The binder covered a surface of a Haloarculaceae cupin domain-containing protein where a helix lies beside several strands, bringing nonpolar side chains, acidic groups and exposed backbone together. The binder, an 86-residue miniprotein, met it mainly with its second and third helices.

Target sequence: MKQCPYPDCAWQAIAPSTEGARQAYMTHVVDEHLLATDAISVDPFEAPPGHTSDPRSHDTAQVVIVFEGELVLHTEDASVELSTSDSMRIDAGESHYSENPGDRPCVGLRVSTPGPEFSGGIPG

Starting binder: GFEALVDEIARTATNPRVKLVIKVARQTVRERRRFSLPAQRFRIRDMIRLLRIARGLDPAHAEALRELIEDAEELLREVEEEEAAQ

All structures and binding effects described here were predicted by computation, and none was measured. Each variant was compared with the baseline, the best design up to that point. Swapped residues belong to the binder, and the residues they touch belong to the target.

## Variant 1: positions 19 and 49

Phenylalanine went in place of Lys19, and leucine in place of Arg49. The lysine had paired with target Asp31 and touched Leu35, while the arginine had paired with Glu46 and touched Val107. The variant underperformed in silico and had no reliable pose. Losing salt bridges to an acidic surface was a plausible cause, though neither swap was tested alone.

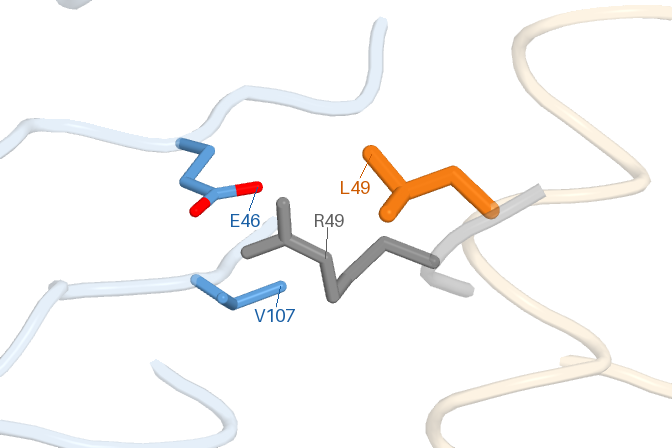
Leucine in place of Arg49 near target Glu46 and Val107, with the old side chain gray, the new one orange and target residues blue. Each close-up shows one of several predicted models, with close polar atoms joined by dashes; only those that persist from model to model count as bonds in the text.

## Variant 2: positions 19 and 23

This variant had valine in place of Lys19, the partner of target Asp31, and phenylalanine in place of Lys23. Lys23 had formed a salt bridge with Asp38, hydrogen-bonded to the backbone of Leu34 and Thr37, and rested on Leu34, Leu35 and Ile40. The pair was predicted to be damaging. No dependable pose emerged, perhaps because nonpolar side chains could replace the lysines' packing but not their polar bonds.

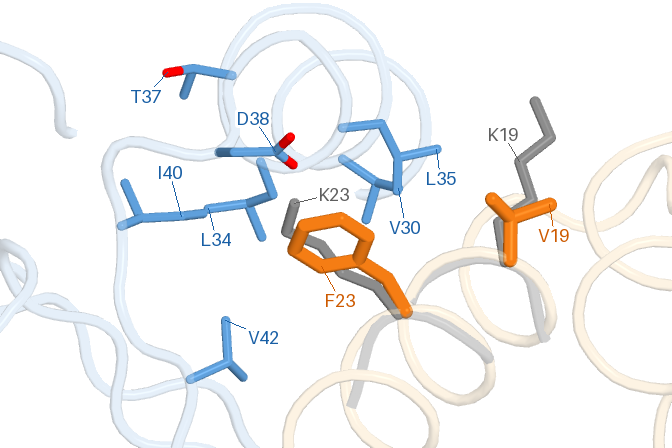
Valine in place of Lys19 and phenylalanine in place of Lys23, overlaid on the baseline pose near target Leu34, Leu35 and Asp38.

## Variant 3: position 50

Tryptophan was put in place of Leu50, which had lain against target Pro44 and Val107. The result was inferior by the score, and its placement was uncertain. The large, rigid ring probably did not fit the space that leucine occupied.

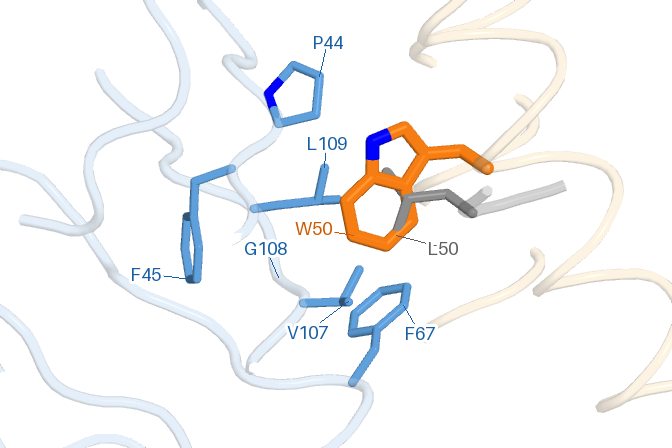
Tryptophan in place of Leu50 near target Pro44, Phe67 and Val107.

## Variant 4: position 24

Serine went in place of Val24, which had contacted target Val42, Pro44 and Leu109. This variant outperformed the baseline in silico and replaced it. Ser24 still touched Val42 and now hydrogen-bonded to its backbone, suggesting that a small hydroxyl suited the exposed strand better than extra nonpolar bulk. Elsewhere, binder Arg17 gained a hydrogen bond to target Ser85, while binder Lys23 lost its bond to Leu34.

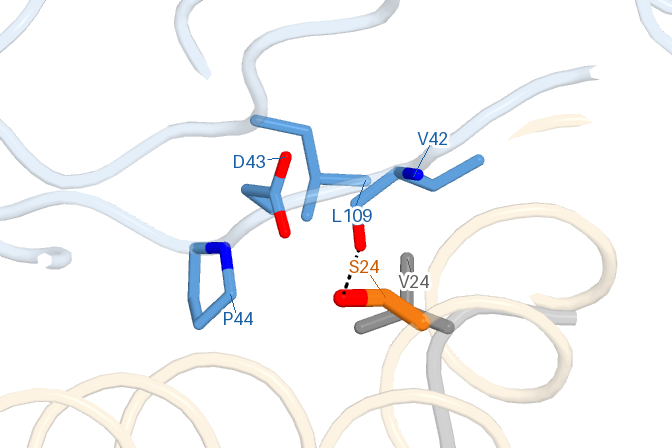
Serine in place of Val24 beside target Val42, Pro44 and Leu109.

## Variant 5: positions 20 and 49

The swaps were aspartate in place of Leu20, which had sat among target Val30, Leu34 and Val42, and leucine in place of Arg49, the partner of Glu46. The variant was far inferior by the score and could not be placed with confidence. Burying a carboxylate among nonpolar groups was probably costly, and removing the salt bridge may have added to the cost.

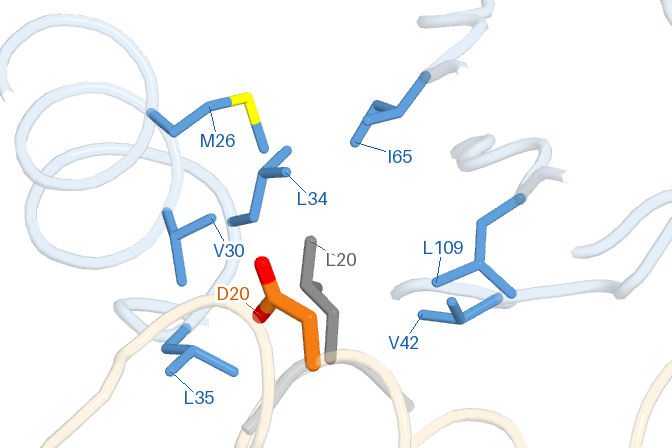
Aspartate in place of Leu20, overlaid on the baseline pose among target Val30, Leu34 and Val42.

## Variant 6: positions 42 and 46

Valine was put in place of Phe42, which had no consistent target contact in the baseline, and alanine in place of Asp46, which had touched Pro44 and lain near the target's Glu46. Together they were predicted to be strongly advantageous, and both entered the baseline. Binder Ala46 nestled against Pro44 and Phe45, while the new valine only grazed Gly121. Relief of repulsion between neighboring acids was the likeliest reason, although the valine's share could not be separated.

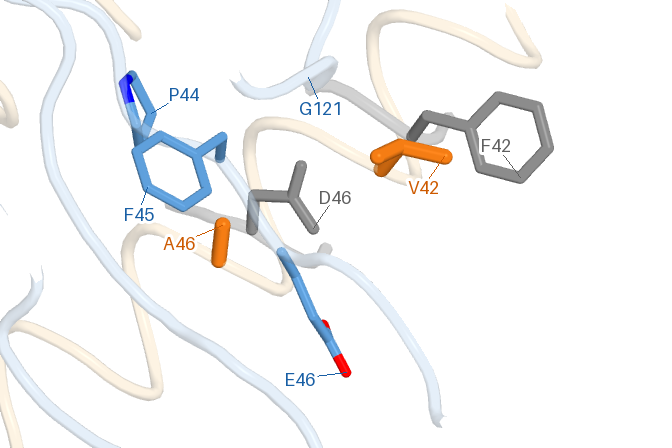
Valine in place of Phe42 and alanine in place of Asp46, near target Pro44, Phe45, Glu46 and Gly121.

## Variant 7: positions 28 and 47

This variant carried leucine in place of Thr28 and glycine in place of Met47. Both old residues had only brushed target Pro44. It underperformed badly in silico, with no reliable pose. Such faint contacts did not explain the drop, but glycine may have destabilized the helix, or leucine crowded its neighbors.

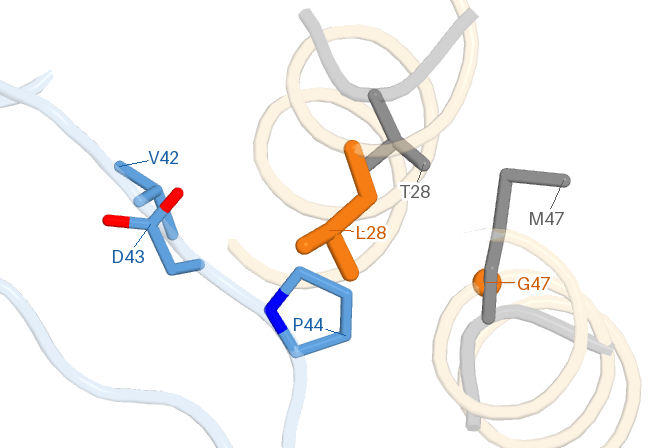
Leucine in place of Thr28 and glycine in place of Met47, overlaid on the baseline pose near target Val42, Asp43 and Pro44.

## Variant 8: positions 19 and 24

Phenylalanine went in place of Lys19, which had paired with target Asp31, and tyrosine in place of Ser24, which had bonded to the Val42 backbone. The combination was predicted to be severely damaging, and its pose was unresolved. Tyrosine was probably too long to put its hydroxyl where serine's had been, and phenylalanine could not form the salt bridge.

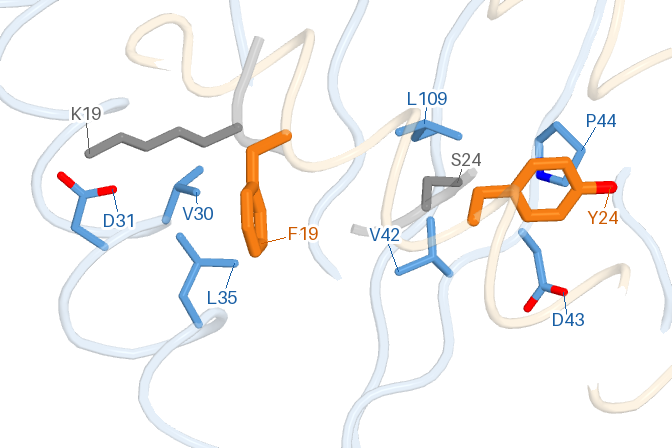
Phenylalanine in place of Lys19 and tyrosine in place of Ser24, near target Asp31, Leu35 and Val42.

## Variant 9: positions 24 and 50

Threonine was put in place of Ser24, the backbone partner of target Val42, and glutamate in place of Leu50, by now surrounded by Pro44, Phe67, Val107, Gly108 and Leu109. By the score, the variant was greatly inferior. It had no trustworthy pose. A charge in that nonpolar pocket was the stronger suspect, since threonine retains a hydroxyl and the similarly shaped valine had fitted at position 24.

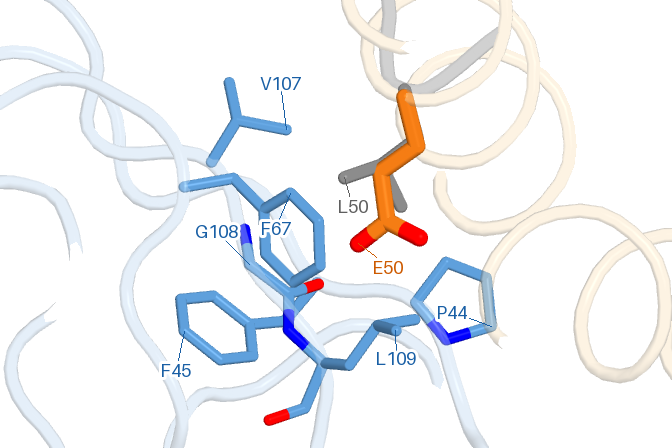
Glutamate in place of Leu50, overlaid on the baseline pose among target Pro44, Phe67, Val107 and Leu109.

## Variant 10: positions 45 and 46

Methionine went in place of Arg45, which had skimmed target Glu46, and valine in place of Ala46, which had rested on Pro44 and Phe45. The variant underperformed by a wide margin in silico. The binder shifted, neither new residue held a consistent contact, and binder Gln27 lost its bond to the Ile40 backbone. Branched valine may have fitted poorly in alanine's spot, though losing a positive charge could also have mattered.

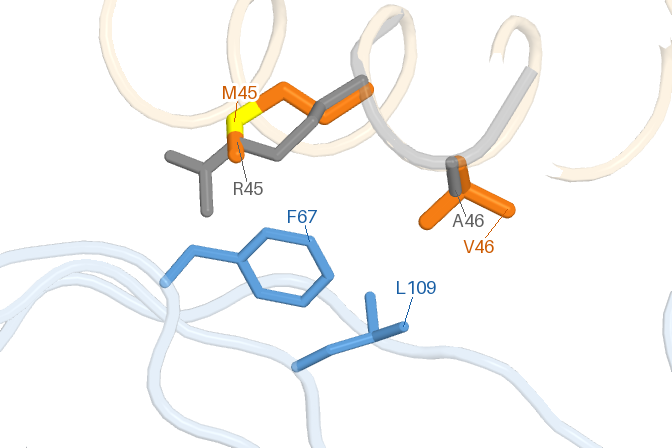
Methionine in place of Arg45 and valine in place of Ala46, with the old binder overlaid on the new pose and target Phe67 and Leu109 shown.

## Variant 11: positions 17 and 35

The swaps were glutamine in place of Arg17, which had touched target Phe67 and bonded to Ser85, and tryptophan in place of Phe35, a loop residue against Ser119. They were predicted to be tolerated, without gain, so the baseline stayed. Gln17 kept only the Phe67 contact, and Trp35 found no stable partner. The lost contacts apparently counted for little.

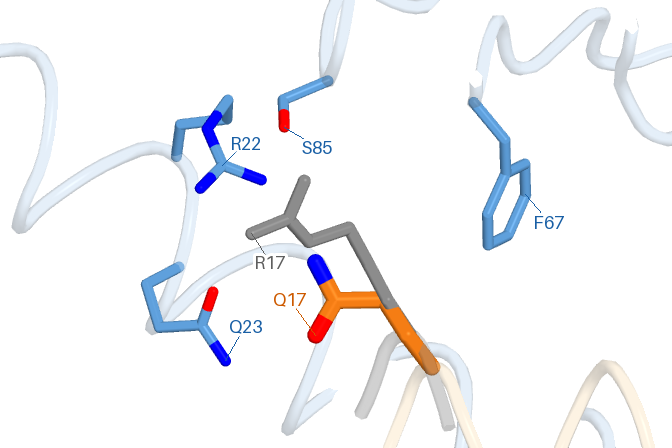
Glutamine in place of Arg17 near target Phe67 and Ser85.

## Variant 12: position 17

Glutamate was put in place of Arg17, the neighbor of target Phe67 and Ser85. The variant was level with the baseline by the score and was not kept. Glu17 preserved the packing and the hydrogen bond and also reached Met26, so the sign of the charge seemed unimportant here.

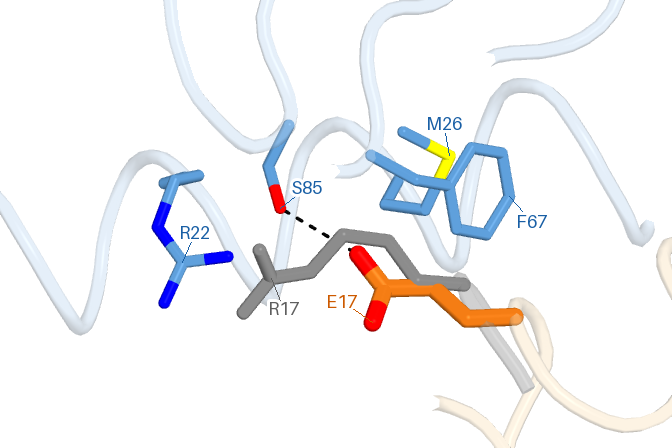
Glutamate in place of Arg17 beside target Met26, Phe67 and Ser85.

## Variant 13: positions 16 and 43

Glutamine went in place of both Pro16, which had touched target Val30, and Arg43, which had paired with target Asp43 and contacted Pro44. The variant was inferior by the score. Gln16 lay against Thr27 and Val30, while Gln43 touched Gly120 instead of the arginine's partners. The salt bridge may have been lost without enough compensation, or proline may have better suited the start of its helix.

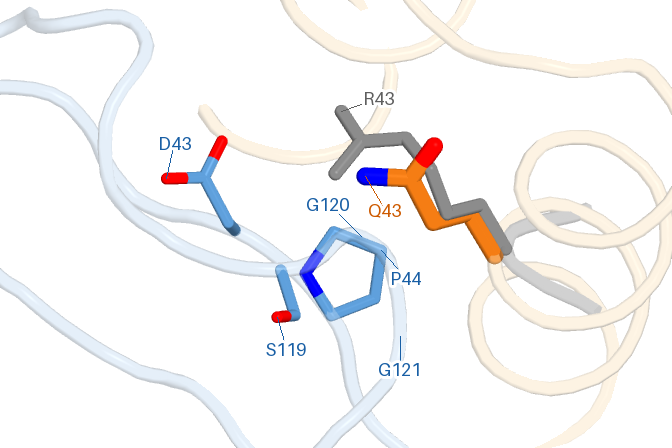
Glutamine in place of Arg43 near target Asp43, Pro44 and Gly120.

## Variant 14: position 57

Arginine was put in place of Leu57, which had no lasting target contact. The swap was predicted to be neutral and was left out. Arg57 only just reached Thr84, consistent with a peripheral position.

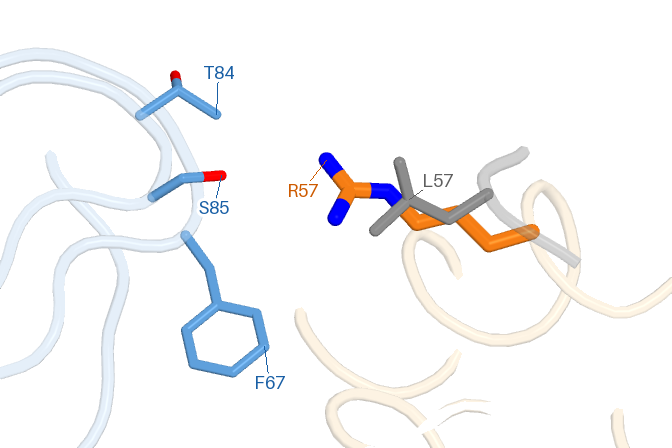
Arginine in place of Leu57 near target Phe67, Thr84 and Ser85.

## Variant 15: positions 43 and 50

This variant had proline in place of Arg43, the partner of target Asp43, and phenylalanine in place of Leu50, in the pocket between Pro44, Phe67 and Val107. It underperformed heavily in silico and lacked a credible pose. Proline could have distorted the helix, and phenylalanine could have overfilled the pocket, as tryptophan seemed to.

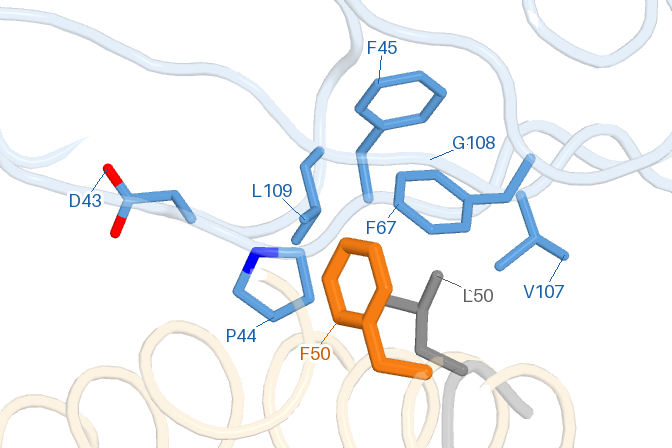
Phenylalanine in place of Leu50, overlaid on the baseline pose among target Pro44, Phe67, Val107 and Leu109.

## Variant 16: positions 17 and 43

Tyrosine went in place of Arg17, which had contacted target Phe67 and Ser85, and methionine in place of Arg43, which had contacted Asp43 and Pro44. The variant was superior by the score, and both swaps were kept. Tyr17 spread across Met26, Ile65, Phe67 and Ser85 and hydrogen-bonded to the Ser85 backbone, while Met43 lay against Phe118. Added nonpolar packing probably outweighed the lost salt bridge, though neither swap could be credited alone.

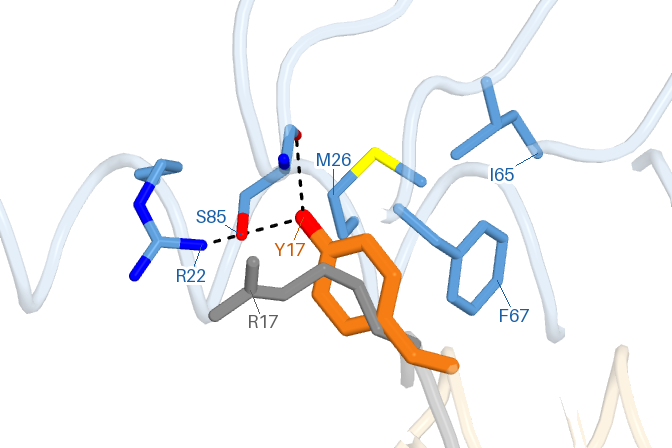
Tyrosine in place of Arg17 against target Met26, Ile65, Phe67 and Ser85.

## The resulting design

Variant 16 was the best overall. With Tyr17, Ser24, Val42, Met43 and Ala46, it far outperformed the starting binder in silico and had a confidently predicted interface.

Final binder: GFEALVDEIARTATNPYVKLVIKSARQTVRERRRFSLPAQRVMIRAMIRLLRIARGLDPAHAEALRELIEDAEELLREVEEEEAAQ

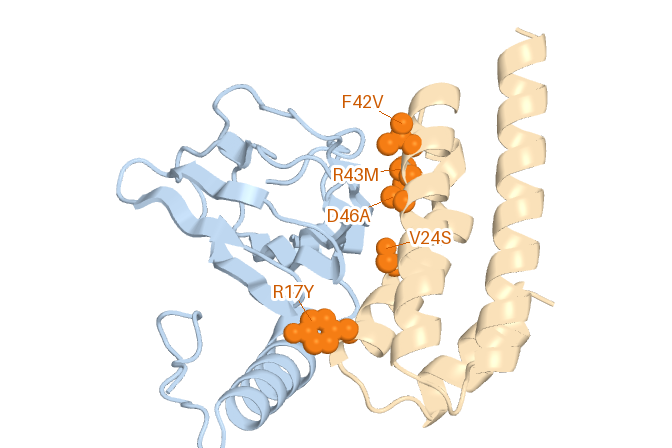
The whole final complex, with the target pale blue, the binder pale orange and side chains that differ from the start as orange spheres.

## What the predictions favored

The predictions favored a close-fitting nonpolar core, with binder Leu20 against target Val30 and Leu34, and binder Leu50 among Pro44, Phe67, Val107 and Leu109. Small residues suited the nearby strand: binder Ser24 joined Gln27 in bonding to its backbone, and binder Ala46 fitted against Pro44 and Phe45. Tyrosine at 17 and methionine at 43, favored as a pair, extended the packing toward target Ile65 and Phe118.

Around this core, the favored designs kept binder Lys19, Lys23 and Arg49 opposite target Asp31, Asp38 and Glu46. Binder position 57 and the charge at 17 mattered little.

The predictions argued against nonpolar replacements for those basic residues, acids at binder positions 20, 46 or 50, aromatic rings at 24 or 50, valine at 46, and glycine or proline within the third helix. Most of these warnings came from paired swaps, and only tryptophan at 50 was predicted to be damaging in isolation.